The target is a MerR family transcriptional regulator from Enterobacterales, possibly a single domain of it.

Target sequence: MEMKIKDISTKTGVSARMIRYYEEQGLLKPNRTTSGYRSFSSCDLNIIRNIQSLQEAGLTLDSIRILMPCIINEHVTFSPCPKIISTLKEHKAKIQADLQKNSHALFLLEKYLSETEKSPDESQIREPFRINNH

Starting binder sequence: GPVPPDAAGASPEDEMRFAMMDEILEMQDAPQEMHEKLEKMLKAAKGDSKKEKKLKKMMKKLEKMYKDLDEMYKALM

Folding the sequences together gives this model.
């Protein structure tokens, strides 16, 4: 199945600019017709969706580039790639650190709200404080 | 290296550049769609050498237009 950039953009939900950026970064290499037009395959669609999933998990495009040989070559190997394991472990550690920071920030916000509620003169003047927006 | 097109905190200059890039991508649709229509007409014109020559000339112009738009896009990237 051959697709134009607009078709594959619609099917993946990834903007055409972002698809062209993936190509420039070497993550995607669409075929060219004999007339020189870009032609995208279902293989390209799978590549784009895999990039999206890894980006949604918080990996950088540089990290995704390291993992590309394991993602693209499904016919070559299905074994876990050591680079995937180490990259995912590093990302897991980053998420754990971010959770720690967020937990501490939430603790401070709860303390501030408790202290503000004990000072009624100040509470009548303040704008509403929203914990859900932190 | 080129700036990611969805980068947070993009400058006004980058936002204008991204808008021009979007416009070029949209402009590239027309020559490709027309080229496909001309290919169908070329098949139907088999045996009429004058018509075939005109259609092929138009198709080459569309190929050049697509290529020129692609070069403009690369210059903005």
């Amino acid at each position: 199945m051959e697709m134009k950039i607009k078709d594959i953009s619609t099917k993946t939900g990834v903007s055409a600019r972002m698809i062209r950026y993936y190509e420039e970064q070497g993550l995607l290499k669409p075929n060219r017709t004999t007339s020189g037009y870009r032609s995208f395959s279902s293989c390209d669609l799978n590549i784009i969706r895999n990039i999206q999933s890894l980006q949604e998990a918080g990996l950088t495009l540089d990290s995704i580039r390291i993992l590309m040989p394991c993602i693209i070559n499904e016919h070559v190997t299905f074994s876990p790639c050591p680079k995937i394991i180490s990259t995912l472990k590093e990302h897991k550690a980053k998420i754990q650190a971010d959770l720690q920071k967020n937990s501490h920030a939430l603790f401070l916000l709860e303390k501030y709200l408790s202290e503000t509620e004990k000072s009624p003169d100040e509470s009548q003047i303040r704008e509403p404080f929203r914990i859900n927006n932190h | 290296g080129p700036v990611p097109p969805d980068a947070a905190g993009a400058s006004p200059e980058d936002e204008m550049r991204f808008a021009m890039m979007d416009e070029i991508l949209e402009m590239q649709d027309a020559p490709q769609e027309m080229h496909e229509k001309l290919e169908k007409m070329l098949k139907a014109a088999k045996g009429d050498s004058k018509k075939e020559k005109k259609l092929k000339k138009m198709m080459k112009k569309l190929e050049k237009m697509y290529k020129d738009l692609d070069e403009m896009y690369k210059a903005l990237m």

All structures and binding effects here are predicted by computation, not measured.

## Design 1

In the starting binder, the first baseline, E36 forms a salt bridge with target K4, E39 grazes target S35, and D70 pairs with target R20, R32 and R38. What do E36L, E39R and D70F do?

Result: The design is a poorer predicted binder, with no reliable placement on the target. Leucine and phenylalanine cannot form salt bridges, so the loss of acids facing basic residues is a likely cause.

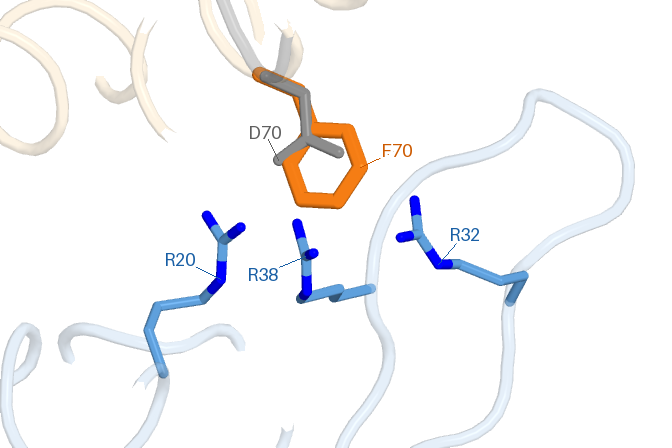
D70F overlaid on the baseline pose near target R20, R32 and R38, with the old side chain gray, the new one orange and target residues blue. The close-ups each come from a single predicted structure, whose polar contacts are dashed; the description keeps to bonds found in a majority of the models.

## Design 2

Binder V3 brushes target Y21, D22 forms a salt bridge with target R17, and Y66 rests on target Y37 while hydrogen bonding to the R38 backbone. How do V3S, D22E and Y66E fare?

Result: This combination scores below the baseline, and its binding position is uncertain. Glutamate at 66 gives up an aromatic surface, and the longer acid at 22 may meet R17 less neatly.

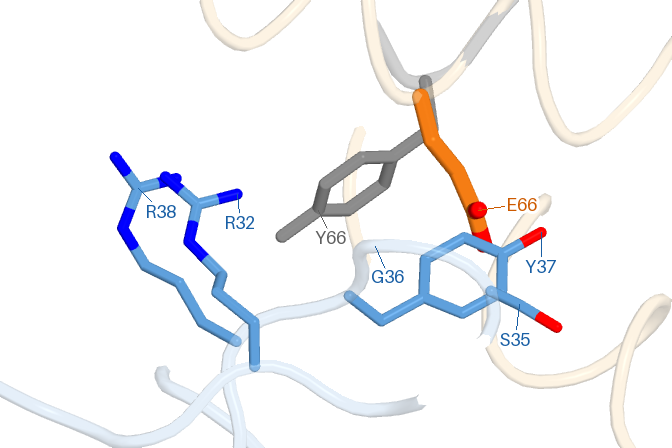
Y66E overlaid on the baseline pose, with target R32, S35, G36, Y37 and R38.

## Design 3

Binder F18 lies against target R17 and hydrogen bonds to it through the backbone. E26 has no lasting contact, and P31 skims target Y37. What follows from F18W, E26Y and P31I?

Result: The design is expected to be a much stronger binder and becomes the baseline. W18 stays against R17 without the hydrogen bond, Y26 meets target K6, and I31 makes no consistent contact. Binder D22 gains a hydrogen bond to the R17 backbone and D29 reaches target K4, while L25 trades R17 for target I5 and E63 leaves target S35. Aromatic rings suit long basic side chains, which may explain the gain, but no single edit can be credited.

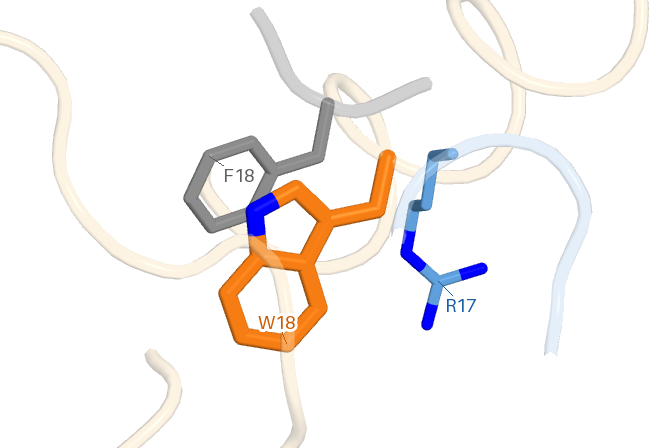
F18W beside target R17.

## Design 4

Binder E36 pairs with target K4, E39 now hydrogen bonds to target S35, and E63 only grazes target Y37. Do E36Y, E39A and E63K help or hurt?

Result: Predicted binding is far worse, and no convincing complex emerges. Removing these acids and adding a lysine probably suits this positively charged surface poorly.

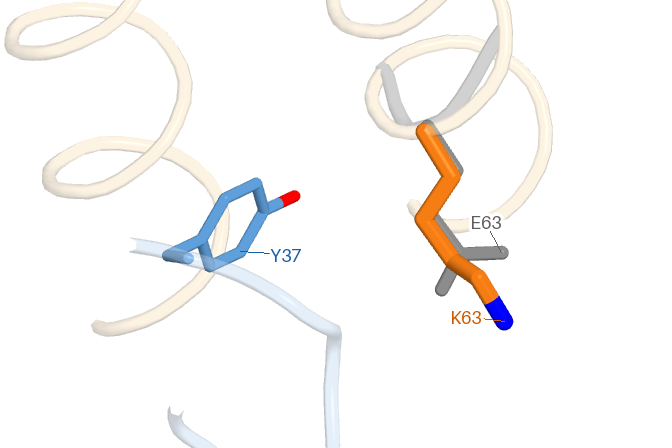
E63K overlaid on the baseline pose near target Y37.

## Design 5

Binder P2 lightly touches target Y21 and Q25, Y26 leans on target K6, and D70 now only brushes target R20 and R38. What is the effect of P2V, Y26S and D70Y?

Result: The design scores far below the baseline and cannot be placed with confidence. Serine lacks the ring that met K6, and tyrosine removes negative charge near the arginines. Either could matter.

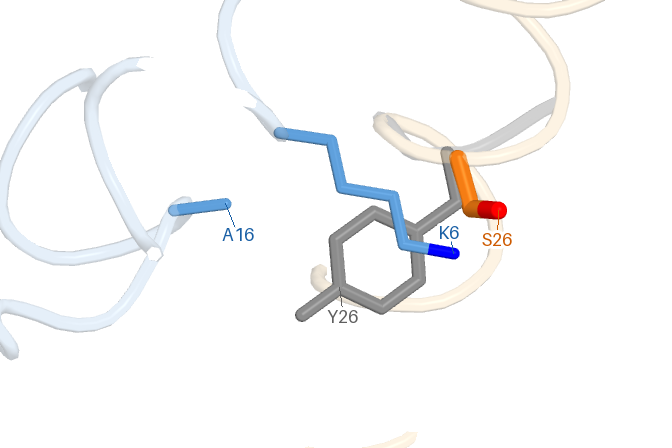
Y26S overlaid on the baseline pose, with target K6 and A16.

## Design 6

Binder Q28 has no stable partner, while E33 and E63 sit at the fringes of target K4 and Y37, respectively. How does the binder respond to Q28R, E33K and E63I?

Result: It is a much poorer predicted binder, with no dependable pose. The old contacts are too faint to explain this, but the added positive charge may repel the target's lysines and arginines.

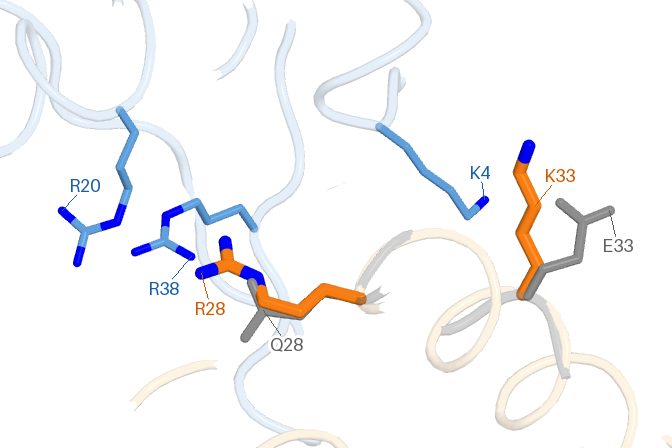
E33K and Q28R overlaid on the baseline pose, with target K4, R20 and R38.

## Design 7

Binder D22 holds target R17 by both side chain and backbone. E33 grazes target K4, and E36 forms a salt bridge with it. What happens with D22E, E33Q and E36D?

Result: The design is predicted to bind far worse, and its placement is unresolved. Positions 22 and 36 remain acidic, so their reach may matter as well as their charge, although the lost charge at 33 could also contribute.

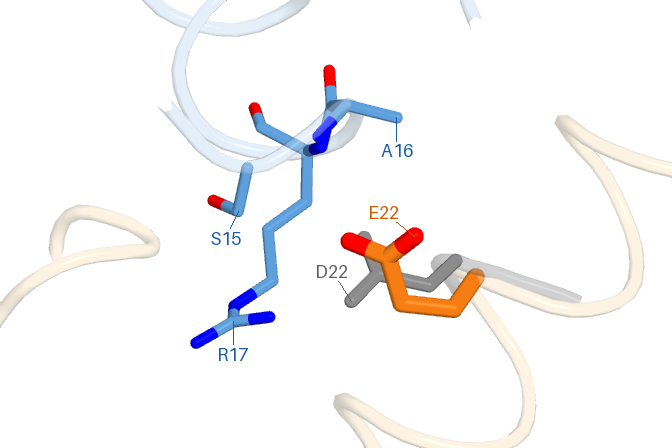
D22E overlaid on the baseline pose, with target S15, A16 and R17.

## Design 8

Binder L25 nestles against target I5, A16 and R20. D70 brushes target R20 and R38, and M77 rests on target E24. Where do L25A, D70L and M77Y lead?

Result: A much weaker binder is expected, and the pose moves. A25 makes only faint contacts, and L70 just reaches R20. Y77 hydrogen bonds to E24 and binder Q28 to R20, but these gains probably cannot offset the lost packing at 25 and charge at 70.

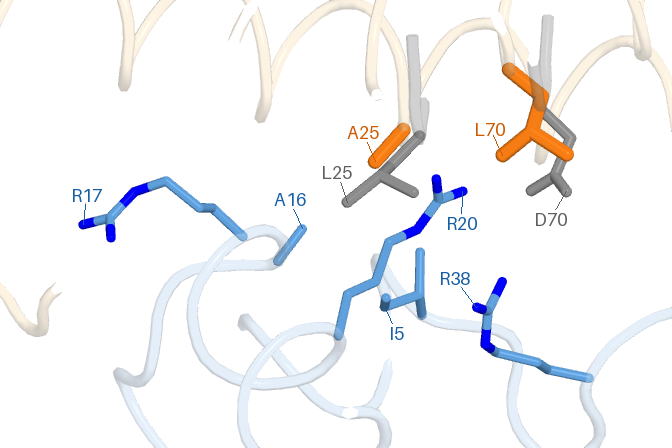
L25A and D70L among target I5, A16, R17, R20 and R38.

## Design 9

Binder V3 skims target Y21, and E23 has no regular contact. D29 touches target K4 and hydrogen bonds to the backbone of I5 and K6. What do V3P, E23N and D29N bring?

Result: The design is a better predicted binder and becomes the baseline. P3 and N23 contact as little as their predecessors, while N29 lies against K6 without the hydrogen bonds. Binder I31 now meets target Y37, H35 hydrogen bonds to target S35, and L25 returns from I5 to target R17. Binder Y26 loses K6, and D22 loses its bond to the R17 backbone. Proline may stiffen the opening loop, but the contacts give no clear explanation.

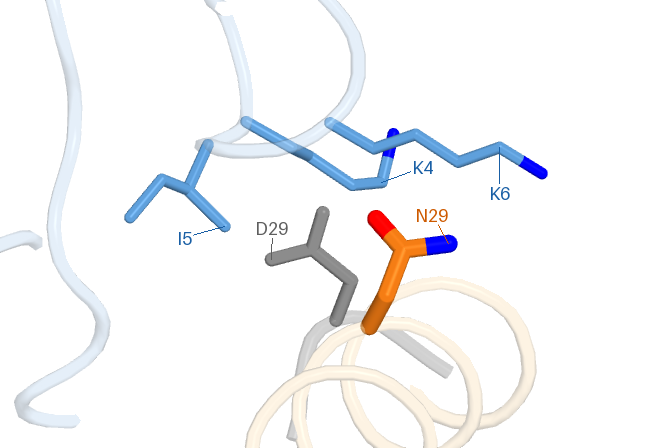
D29N beside target K4, I5 and K6.

## Design 10

Binder D22 pairs with target R17, L25 fits against target A16 and R17, and Y73 lies along target R20. How do D22P, L25F and Y73W compare?

Result: They score far below the baseline, leaving no trustworthy pose. Proline removes the salt bridge and may distort the first helix, while the larger rings may crowd the interface.

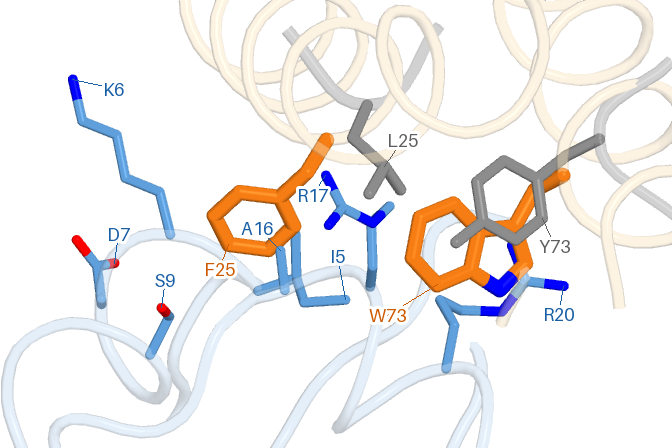
L25F and Y73W overlaid on the baseline pose, with target I5, K6, D7, S9, A16, R17 and R20.

## Design 11

Binder N29 contacts target K6, E33 grazes target K4, and Y66 engages target Y37 and the R38 backbone. What comes of N29Q, E33W and Y66M?

Result: The design is expected to be a far weaker binder and finds no clear position. Methionine has neither tyrosine's ring nor its hydroxyl, a plausible cost, though the other edits may share responsibility.

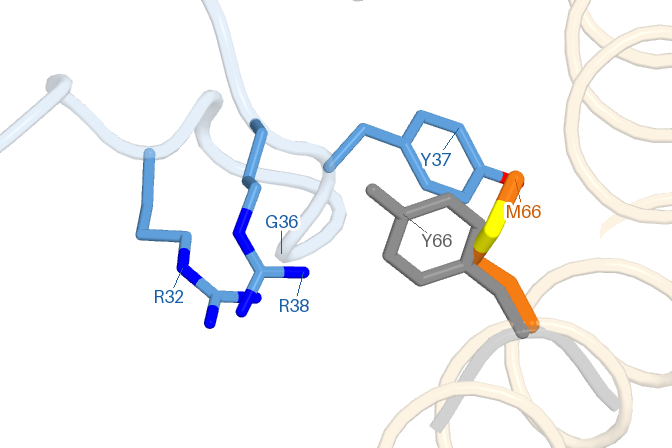
Y66M overlaid on the baseline pose, with target R32, G36, Y37 and R38.

## Design 12

Binder P4 rests on target Y21. In this baseline, E63 hydrogen bonds to target S35 and touches Y37, and D70 again pairs with target R20, R32 and R38. What about P4S, E63I and D70E?

Result: Predicted binding is about unchanged, and the baseline stays. S4 only brushes target M18, I63 lies against S35, and E70 keeps the salt bridges to R20 and R38. Binder N29 gains a hydrogen bond to the target K6 backbone. Either acid seems workable at 70, and the tolerance of E63I here points toward the basic edits as the trouble in design 6.

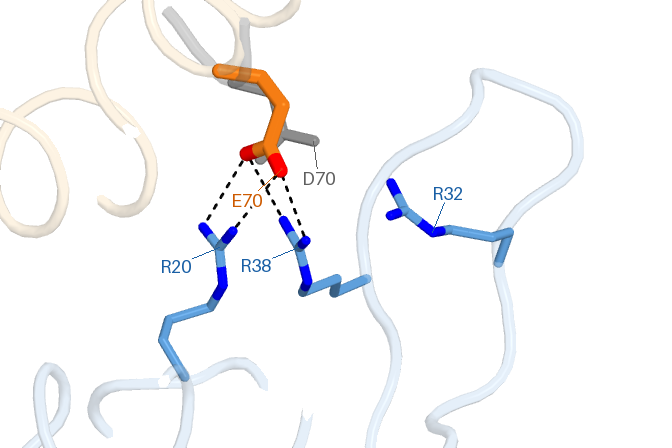
D70E facing target R20, R32 and R38.

## Design 13

Binder E33 lightly touches target K4, L62 skims target Y37, and E63 engages target S35 and Y37. What do E33R, L62M and E63R change?

Result: The design is predicted to bind much worse, with no credible complex. Turning acids into arginines again suggests repulsion by the basic target surface.

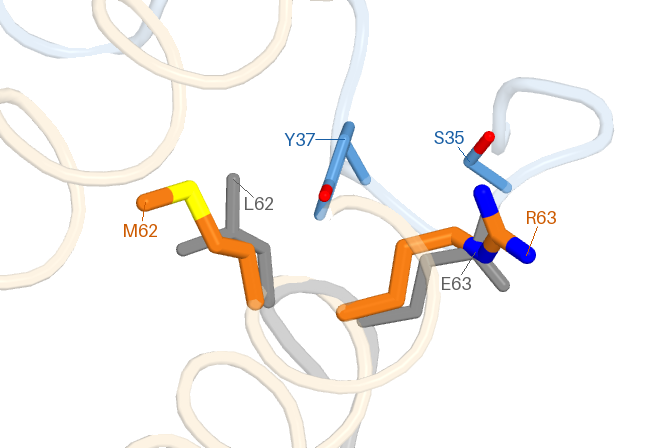
E63R and L62M overlaid on the baseline pose, with target S35 and Y37.

## Design 14

Binder W18 covers target R17, E63 hydrogen bonds to target S35, and M77 touches target R20 and E24. How do W18F, E63Q and M77Q turn out?

Result: The design scores about level with the baseline, which is retained. F18 contacts R17 and regains its backbone hydrogen bond, Q63 bonds to the S35 backbone, and Q77 keeps E24. Binder D6 picks up target S15 and R17. Either ring appears acceptable at 18, so tryptophan alone may not account for the gain in design 3.

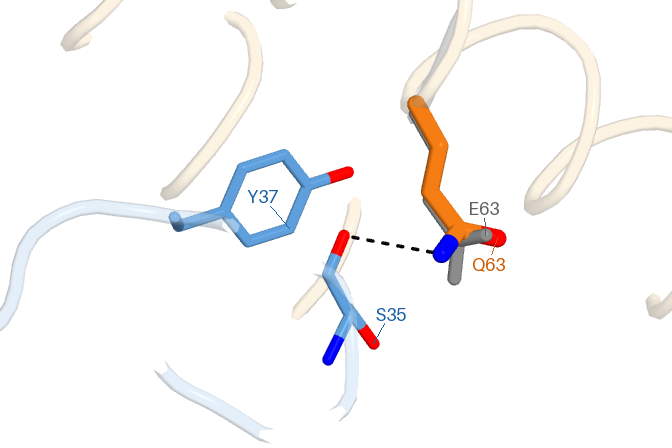
E63Q beside target S35 and Y37.

## Design 15

Binder M21 lies against target R17, L25 against target A16 and R17, and E63 against target S35 and Y37. What is the outcome of M21V, L25F and E63Y?

Result: This is a far poorer predicted binder despite several new contacts. V21 keeps R17, F25 extends to target R20, and Y63 meets target G36 and Y37. Binder D6 reaches target S15 and R17, but D70 loses target R32 and M77 loses target E24. The bulkier rings may disturb the fit of the helices.

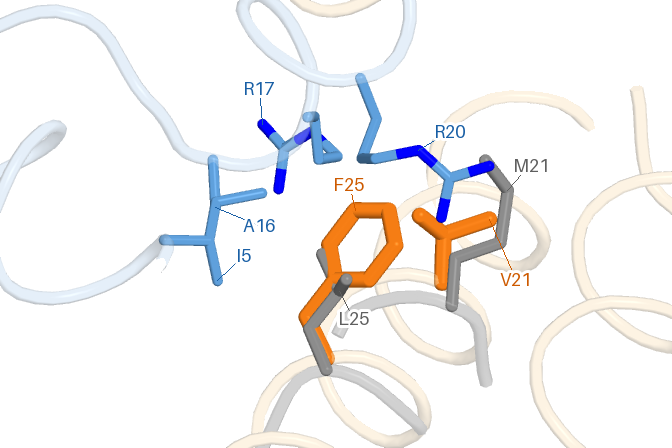
L25F and M21V with target I5, A16, R17 and R20.

## Design 16

Binder L25 touches target A16 and R17, Y66 engages target Y37 and the R38 backbone, and M77 meets target R20 and E24. What do L25M, Y66F and M77L do?

Result: The design scores below the baseline and is not kept. M25 retains leucine's partners, L77 touches target Y21 and E24, and F66 stays on Y37 without the hydrogen bond to R38. Binder D6 and Q28 gain polar contacts, while P5 loses its bond to R17, N29 leaves target K6 and I31 leaves Y37. The missing hydroxyl at 66 is one plausible cause.

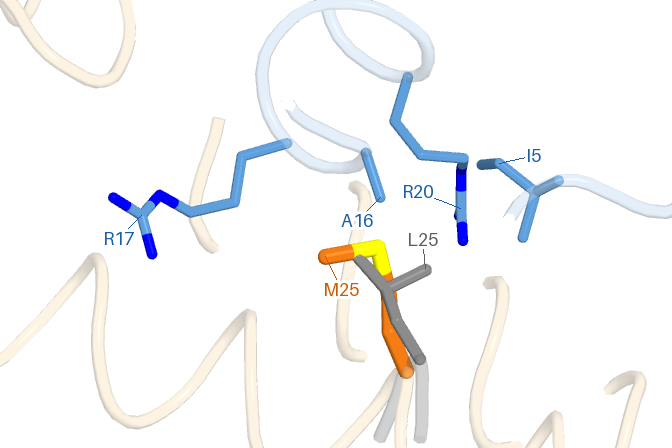
L25M with target I5, A16, R17 and R20.

## What the predictions favor

Design 9 is the best overall, carrying V3P, F18W, E23N, E26Y, D29N and P31I. It is predicted to bind far better than the start, with a confidently modelled interface.

Final binder sequence: GPPPPDAAGASPEDEMRWAMMDNILYMQNAIQEMHEKLEKMLKAAKGDSKKEKKLKKMMKKLEKMYKDLDEMYKALM

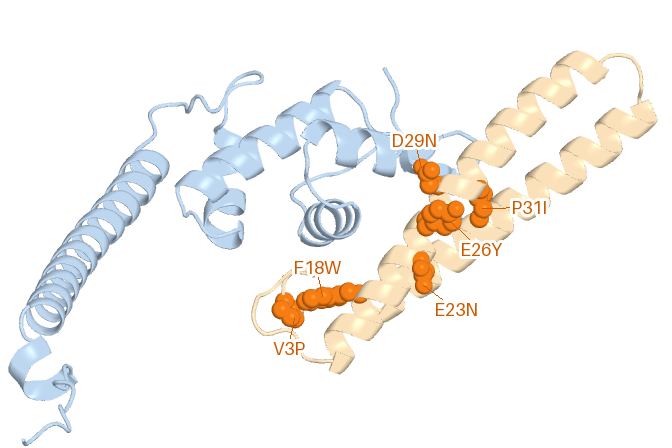
The final complex, with the target pale blue, the binder pale orange and side chains that differ from the start as orange spheres.

Because edits always come in groups, preferences at single positions are inferences. The predictions favor surrounding target R17 with binder P5, an aromatic ring at 18, methionine at 21, aspartate at 22 and leucine at 25. Every design with a smaller, bulkier or more flexible residue at 25 fares worse.

They also favor well-placed acids: glutamate at binder 36 for target K4, and aspartate or glutamate at 70 for target R20 and R38. Target Y37 is best served by tyrosine at binder 66, which also bonds to the R38 backbone, supported by I31, Q32 and H35. Binder Y73 covers target R20, while position 63 tolerates glutamate, glutamine or isoleucine.

The edits to avoid are those that add positive charge around binder 28, 33, 39 and 63, put hydrophobic residues in place of the acids at 36 and 70, change the side-chain length at 22, or remove the tyrosine at 66.